# Tuning an antibody against a UspA domain-containing protein

The target was a UspA domain-containing protein: MNFLVAVDGSNESLAALERAIEMADPVGASVTVVHAVNPDVYELGGMEPITTLADADERLLVESLESAEERGEDILSEAASVAEEQGFDVDVELLYGQPAQQIVEYADEHGVDAVYLGHRGMSDRLEGLLGSVAKSVLGQAEVPVTVVP

The starting antibody Fv, numbered sequentially along each chain: VH: DVQLQESGPSLVKPSQTLSLTCSVTGDSIGVRTISWIRKFPGNRLEYMGYVNYKGDTNYNPSLKSRISITRDTSKNQYYLDLNSVTTEDTATYYCANLYLGYWGQGTLVTVSA VL: DIVLTQSPATLSVTPGNSVSLSCRASQSKRIRLHWYQQKSHESPRLLIKYTRILESGIPSRFRGRGRGTRFRLSINSVETEDFGMYFCQQDSKGQITFGGGTKLEIK

Co-folded model of the target and the binder:
């Protein structure tokens, strides 16, 4: 059995990780932790995002893709450390693309049996309690999805 | 649409400098980086270097002592200079924006005595 | 430097059959892996970015996948216009390298 946990550095995503470990340990399941970086919203080192200069007038595009990758690796390293403190070894993977789509595609590609998400991520949400990534994964996934408050 | 087109000599003698121009036309506002890539006989591709909209460059370490990539923003043109060429520099040369997937048509440069 | 090793060097296929092309990277950290097609007398054409993101206008019979150092390009039901060269390319941390290519040819 293989469980997938998507993390973004929020307390909610770490709670989802802890719940996934709690459910995996009794059944001997493996856990893979993923973080998605969307390259379309960052300045690439020497290469440009797909967005035009018009997009820059509404946003602060001061962060490079390299910086986002480093932050994503730190998020994954923290998740691995949290798991290790609970005596559980996890695999980690950095994904590129829109988070919900990449989570679902990764789960399908690797035969994942269940997906665990926080109910909200780091960014603002219009939905109050349930974030857009969680909604989208629930709508697309072919496997059980657990959304952890 | 964006169009990239390479121009320059098709024949260069050994020990000379190969100089090529990439002209960028059309709706090029999103083209912030131009790379040079060459294809050798036998279909091997080699990244040579890039220049970005800020003027920063990056060069393949194997070419660093011989290569210069520059630009003229007023003409929307990008230039490749490769010094001290040998017959091993015979290739089809492309300019490209690798992120957006735009490539020029390529220009064959033969280095021969 | 990140070395990309493509295999096989040549792949012969009858149209209608499916194929899978391999690209292996010499290290696993921060591999931004892309796929290009180059037909005879044409410029390279971007097919897939970041392992699995299909470029606009590319047929859905093309699919990318990968994990760690191992990447694959699949073509379901190869069509006659698909024959040509296929290259993988990576662009991590200002290093840009291409694989040696796989020639897809008619059997």
């Amino acid at each position: 059995m293989n469980f997938l946990v998507a993390v973004d550095g929020s307390n909610e995503s770490l709670a989802a990780l802890e719940r996934a470990i709690e459910m995996a340990d009794p059944v001997g399941a493996s856990v893979t932790v993923v973080h998605a970086v969307n390259p379309d919203v960052y300045e690439l080192g020497g290469m440009e995002p797909i967005t035009t200069l018009a997009d820059a007038d509404e946003r602060l595009l001061v962060e490079s893709l390299e910086s986002a990758e480093e932050r994503g690796e730190d998020i994954l390293s923290e998740a691995a450390s949290v798991a290790e403190e609970q005596g559980f070894d996890v695999d980690v993977e950095l994904l590129y693309g829109q988070p919900a789509q990449q989570i679902v595609e990764y789960a399908d590609e690797h035969g994942v049996d269940a997906v665990y998400l926080g109910h909200r991520g780091m960014s603002d949400r219009l939905e109050g309690l349930l974030g857009s990534v969680a909604k989208s994964v629930l709508g697309q996934a072919e496997v059980p999805v657990t959304v952890v408050p | 649409d964006v169009q990239l087109q390479e121009s320059g000599p098709s024949l260069v003698k050994p020990s000379q400098t190969l100089s090529l121009t990439c002209s960028v036309t059309g709706d090029s506002i999103g083209v912030r980086t131009i790379s040079w890539i060459r294809k050798f006989p036998g279909n091997r591709l080699e990244y040579m270097g890039y220049v970005n909209y800020k003027g920063d460059t990056n060069y393949n370490p194997s070419l660093k002592s011989r290569i210069s990539i520059t630009r003229d923003t007023s003409k929307n043109q990008y230039y490749l200079d490769l010094n001290s060429v040998t017959t091993e520099d015979t290739a089809t040369y492309y300019c490209a924006n690798l992120y957006l997937g735009y490539w020029g048509q390529g220009t064959l440069v033969t280095v021969s005595a | 430097d990140i070395v990309l090793t493509q295999s096989p060097a040549t792949l012969s296929v009858t149209p209608g059959n499916s194929v899978s092309l391999s690209c292996r990277a010499s290290q696993s950290k921060r591999i931004r892996l892309h796929w290009y097609q180059q037909k005879s007398h044409e410029s390279p054409r971007l097919l897939i970015k970041y392992t699995r993101i299909l470029e606009s206008g590319i047929p859905s019979r093309f699919r990318g996948r990968g994990r760690g150092t191992r990447f694959r390009l699949s073509i379901n039901s190869v069509e006659t216009e698909d024959f040509g060269m296929y290259f993988c390319q990576q662009d991590s941390k200002g290093q840009i390298t291409f694989g040696g290519g796989t020639k897809l040819e008619i059997k």

All structures and binding changes here were predicted by computer rather than measured.

## The CDR loops of both chains

Trial 1, heavy-chain G30S/R32K, was predicted to be affinity-neutral and was not kept. In CDR-H1, neither Gly30 nor Ser30 held a steady contact, while Lys32 lay against target Leu44 where Arg32 had met Glu48. The swap preserved the positive charge and apparently traded comparable contacts.

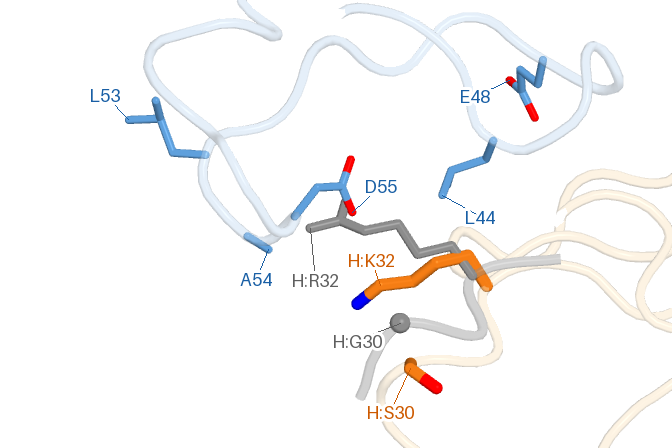
Heavy-chain G30S/R32K with target Leu44 and Glu48; old side chains are gray, new ones orange and target residues blue. Here and below, any dashes link polar atoms that lie close in one sampled model; the discussion ignores those that don't recur across predictions.

Under heavy-chain N52L and light-chain R30E, trial 2, predicted binding was far worse than at the start. Heavy-chain Asn52 in CDR-H2 had only grazed target Gly46, but light-chain Arg30 in CDR-L1 had formed salt bridges with target Glu70 and Glu73. Glutamate might repel those acids, though the variant could not be placed reliably and neither swap was tested alone.

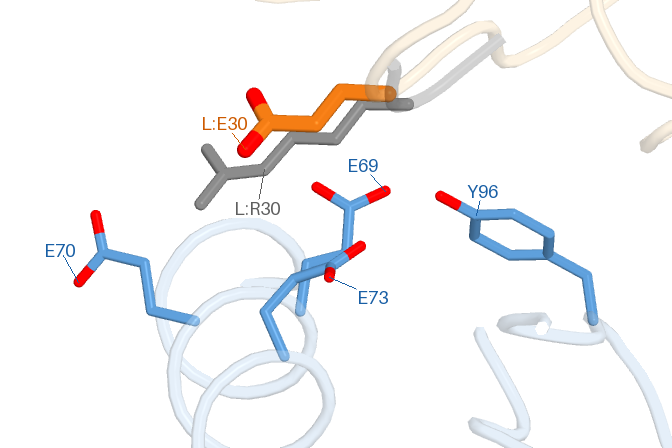
Light-chain R30E with target Glu69, Glu70 and Glu73.

Trial 3, light-chain R32E/R52K, was modelled as strongly destabilizing for binding, with no trustworthy structure. Arg32 in CDR-L1 had rested on target Leu65 and Tyr96 and paired with Glu66 and Glu69. Arg52 in CDR-L2 had touched target Gln102 and paired with Glu109. The charge reversal seemed the likelier cause, since lysine stays positive, but it was not isolated.

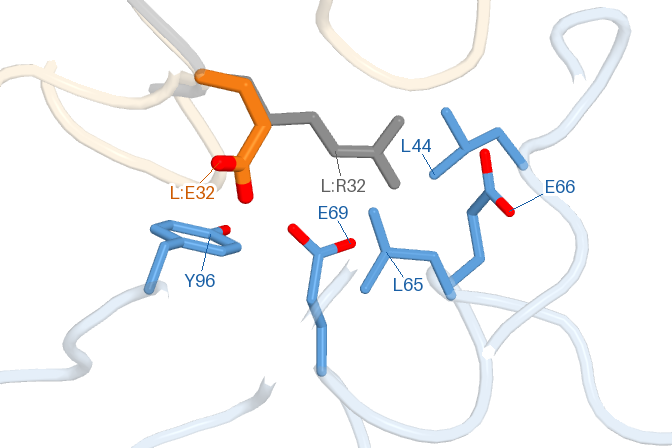
Light-chain R32E, overlaid on the earlier pose, with target Glu66 and Glu69.

Trial 4, light-chain D91R, sharply reduced predicted affinity, so the starting design stayed in place. Asp91 in CDR-L3 had only brushed target Met47. The larger, oppositely charged arginine yielded no dependable pose, and the contacts did not explain why.

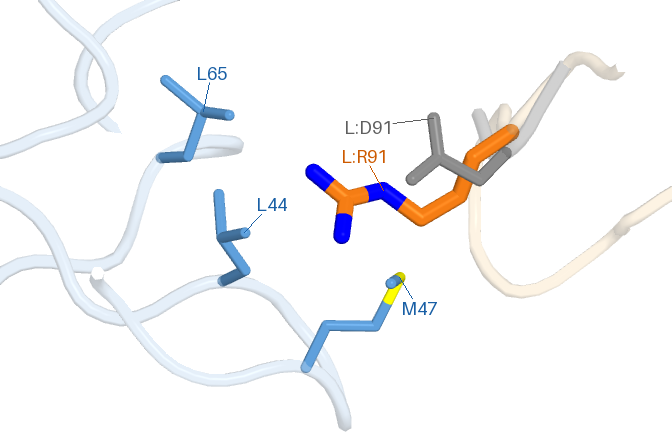
Light-chain D91R, overlaid on the earlier pose, with target Leu44, Met47 and Leu65.

## Around target Tyr96

With light-chain Y50W, trial 5, computed binding was better, making this the best design so far. Tyr50 in CDR-L2 had lain against target Pro39 and Tyr96. Trp50 kept those partners and also reached Leu65, so its larger ring probably covered this hydrophobic patch more fully.

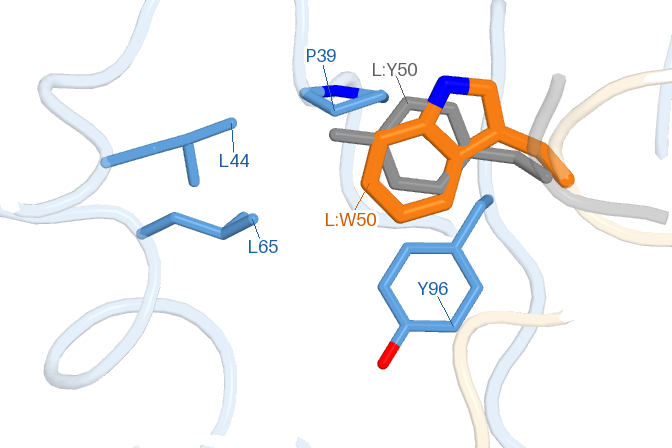
Light-chain Y50W with target Pro39, Leu65 and Tyr96.

Trial 6 added light-chain R30Y/R32H to the Y50W design and greatly destabilized the modelled complex. In CDR-L1, Tyr30 still touched target Glu69 and Glu73, while His32 kept target Leu65 and Tyr96 and hydrogen-bonded to Glu69. However, the arginines' salt bridges vanished, along with some heavy-chain contacts. Largely neutral rings seemed unable to replace both charges on this acidic helix.

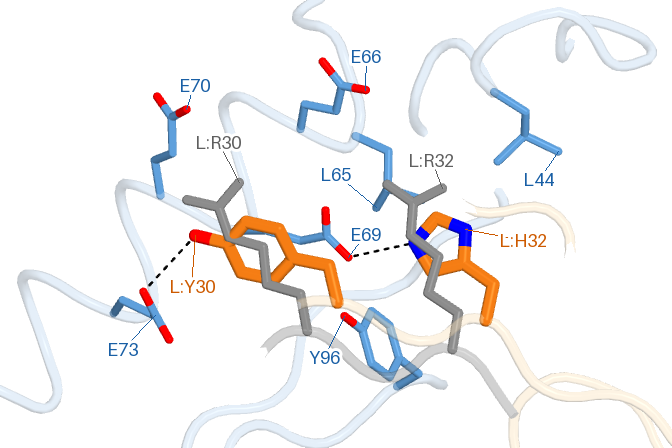
Light-chain R30Y/R32H with target Glu66, Glu69, Glu70 and Glu73.

Trial 7, light-chain I53Y, was predicted to be strongly affinity-reducing. Ile53 in CDR-L2 had skimmed target Tyr96, Gly97 and Gln102, whereas Tyr53 found no steady partner. Neighboring light-chain Arg52 also lost its packing against target Gln102, suggesting that the bulky ring disturbed the loop's fit.

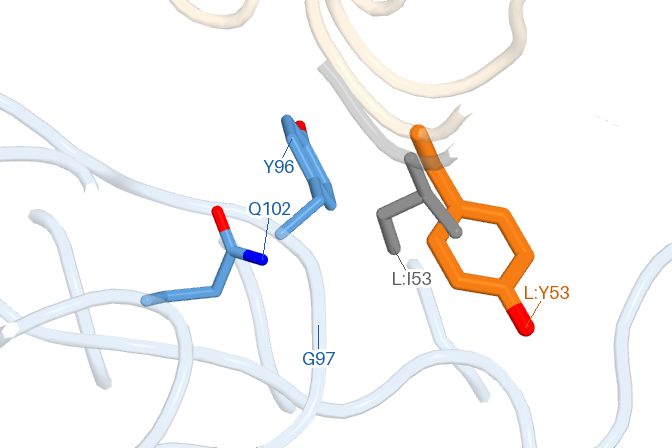
Light-chain I53Y with target Tyr96, Gly97 and Gln102.

## The target's Met47 loop and Glu109 helix

Under heavy-chain L98R, trial 8, modelled binding was worse. Leu98 in CDR-H3 had no lasting contact, and Arg98 reached target Glu48. But the binder shifted, breaking the hydrogen bonds from heavy-chain Thr33 to the target's Gly46 backbone and from heavy-chain Tyr99 to target Asp40. Those losses probably outweighed the gain.

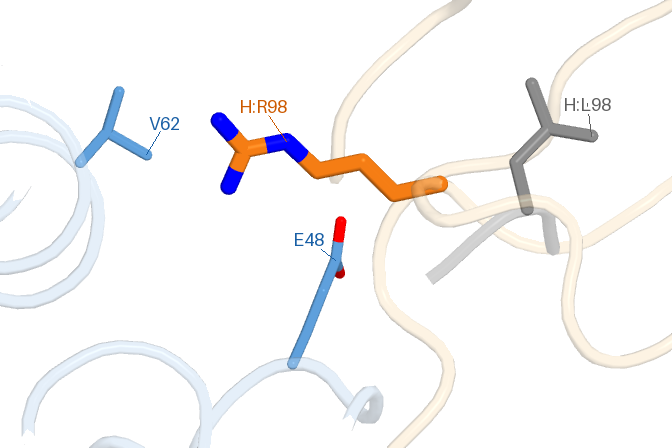
Heavy-chain L98R with target Glu48 and Val62, the old binder overlaid on the new pose.

Trial 9, light-chain R52L, was computed to be highly destabilizing for binding. Leu52 lost arginine's salt bridge to target Glu109 and scarcely reached that helix. In the light-chain framework, Arg63 took up Glu109, but Arg65 and Gly66 let go of it, and Arg67 left target His110. Arginine's length and charge at position 52 appeared to anchor this region.

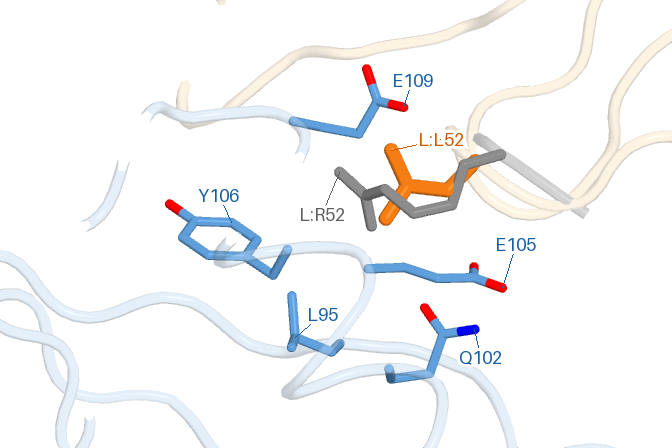
Light-chain R52L with target Gln102, Glu105 and Glu109.

Trial 10, heavy-chain R32K, left predicted affinity about the same and was not kept. In the Y50W design, Arg32 lay against target Pro49 and Ile50, of which Lys32 retained only Pro49. Light-chain Arg67 gained a hydrogen bond to target Tyr106, perhaps offsetting packing lost here and elsewhere.

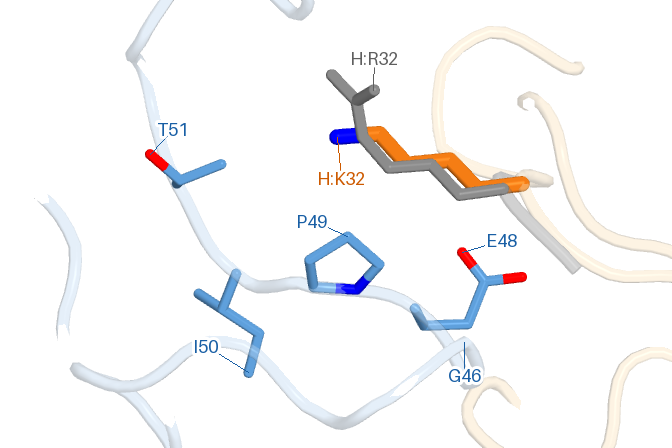
Heavy-chain R32K with target Pro49 and Ile50.

Under heavy-chain R32S/Y99L, trial 11, expected binding was essentially unaffected, and the best design so far stood. Ser32 merely grazed target Met47. In CDR-H3, Leu99 gave up tyrosine's hydrogen bond to target Asp40 and its contacts with Glu48 and Pro49, settling against Met47 and Ile50. Heavy-chain Tyr53 also reached target Met47, so hydrophobic packing may have compensated.

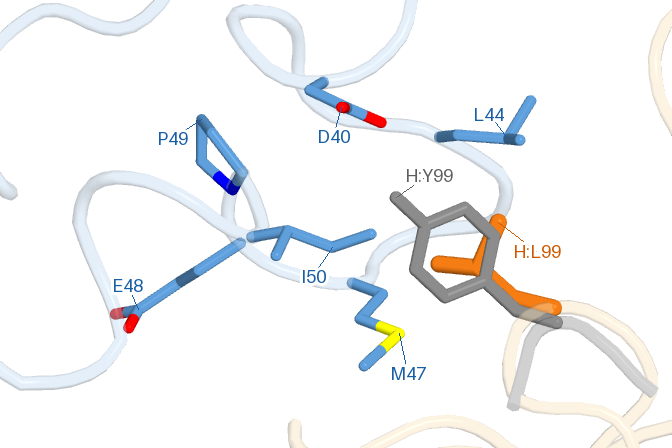
Heavy-chain Y99L with target Asp40, Met47 and Ile50.

Trial 12, heavy-chain Y50R/L100I, severely destabilized predicted binding. Tyr50 in CDR-H2 had rested on target Met47, and Leu100 in CDR-H3 on target Pro49. A charge beside methionine or a differently branched side chain beside proline could have spoiled the fit, but the variant had no reliable structure and the effects could not be separated.

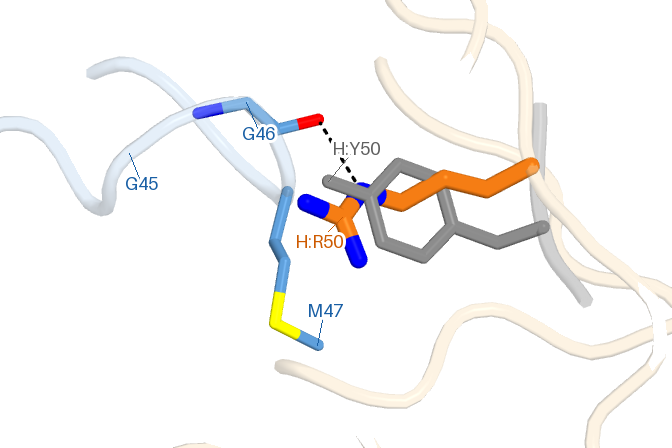
Heavy-chain Y50R with target Gly45, Gly46 and Met47.

Trial 13, light-chain R52Y, was strongly affinity-reducing in the model. Tyr52 kept contact with target Gln102 but could not form the salt bridge to Glu109, and heavy-chain contacts with target Gly46 and Met47 were lost. As with leucine, removing the positive charge was the likely cost.

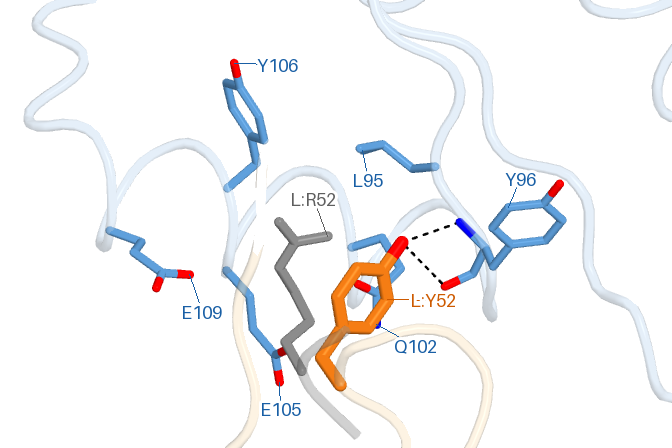
Light-chain R52Y with target Gln102 and Glu109.

With heavy-chain R32V, trial 14, computed binding hardly changed, and the swap was dropped. Val32 lost arginine's contacts with target Pro49 and Ile50 and made no steady ones of its own, while heavy-chain Tyr53 gained a hydrogen bond to target Glu43. Together with the lysine and serine variants, this suggested that heavy-chain position 32 contributed little.

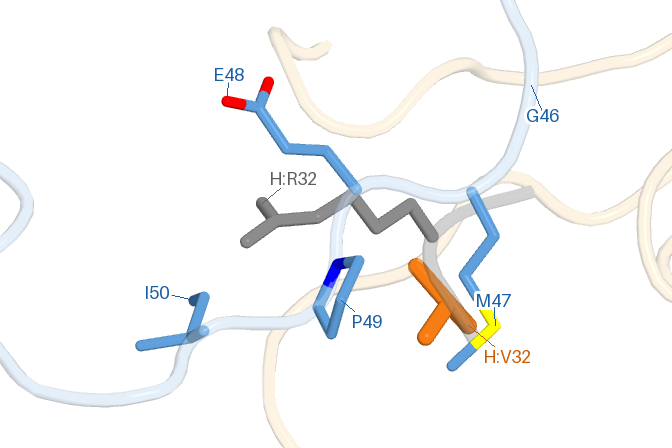
Heavy-chain R32V with target Pro49 and Ile50.

## The light-chain loops near target Glu73 and Tyr96

Trial 15, light-chain K29N, was predicted to destabilize binding. Lys29 in CDR-L1 had lightly touched target Glu73, but Asn29 had no steady contact. The binder moved, and heavy-chain Thr33 lost target Gly46 and Met47. Lysine's attraction to the acidic helix may have helped orient the antibody.

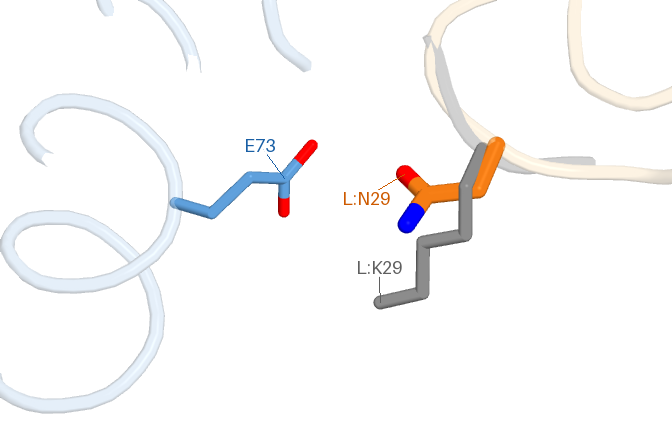
Light-chain K29N with target Glu73.

Trial 16, light-chain R30L/I53T, enhanced predicted affinity and joined Y50W in the best design so far. Leu30 gave up the salt bridges to target Glu70 and Glu73, yet still lay against Glu69 and Glu73 and newly reached Leu94. Thr53, smaller and more polar than isoleucine, remained in faint contact with target Tyr96 and Gln102.

Hydrophobic contact with target Leu94 may have repaid the lost charge, and unlike in trial 6, light-chain Arg32 was retained. Because the swaps came together, neither could take sole credit.

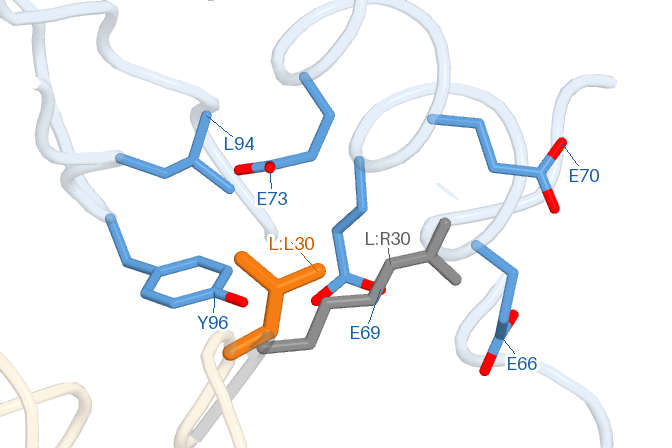
Light-chain R30L with target Glu69, Glu73 and Leu94.

When trial 17 added light-chain I31W to that design, modelled binding was far worse. Ile31 in CDR-L1 had only brushed target Tyr96, whereas Trp31 pressed against Glu73, Leu94 and Tyr96. However, light-chain Leu30 lost target Glu69 and Glu73, and light-chain Arg52 lost a hydrogen bond to target Gln102. The large ring apparently made its contacts at the expense of others.

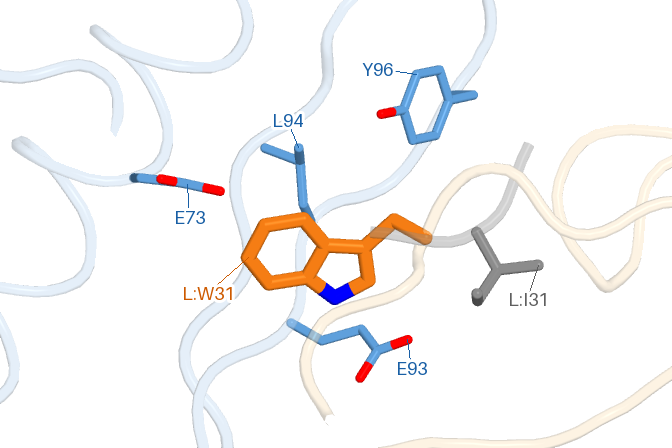
Light-chain I31W with target Glu73, Leu94 and Tyr96.

## The whole interface

The best design overall carried light-chain R30L/Y50W/I53T. It was predicted to bind better than the start, with moderate confidence in its modelled interface.

Its sequence: VH: DVQLQESGPSLVKPSQTLSLTCSVTGDSIGVRTISWIRKFPGNRLEYMGYVNYKGDTNYNPSLKSRISITRDTSKNQYYLDLNSVTTEDTATYYCANLYLGYWGQGTLVTVSA VL: DIVLTQSPATLSVTPGNSVSLSCRASQSKLIRLHWYQQKSHESPRLLIKWTRTLESGIPSRFRGRGRGTRFRLSINSVETEDFGMYFCQQDSKGQITFGGGTKLEIK

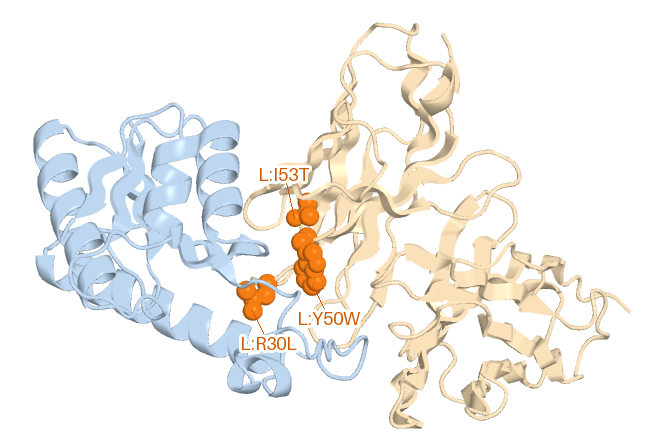
The final complex, with the target pale blue, the binder pale orange and side chains changed from the start as orange spheres.

The predictions favored hydrophobic packing flanked by well-placed positive charges. On the light chain, that meant a large aromatic at position 50, against target Pro39, Leu44, Leu65 and Tyr96. It also meant arginine at 52 for target Glu109 and probably at 32 for target Glu66 and Glu69. Light-chain position 30 could trade its charge for leucine, at least alongside Thr53. The light-chain framework took part too, with Arg63 paired to target Asp108 and Arg67 to target Asp91, though neither was varied.

On the heavy chain, the favored design held the target's Gly46 and Met47 through Thr33, Tyr50 and Asn52, and paired Lys54 with target Glu43. Heavy-chain position 32 was permissive, and 99 accepted leucine alongside Ser32.

The predictions disfavored variants that put acids opposite the target's glutamates, removed the charge at light-chain 29 or 52, or introduced arginine at light-chain 91 or heavy-chain 98. They also argued against bulky rings at light-chain 31 and 53: added size paid off where it extended an existing hydrophobic contact and left the surrounding ones intact.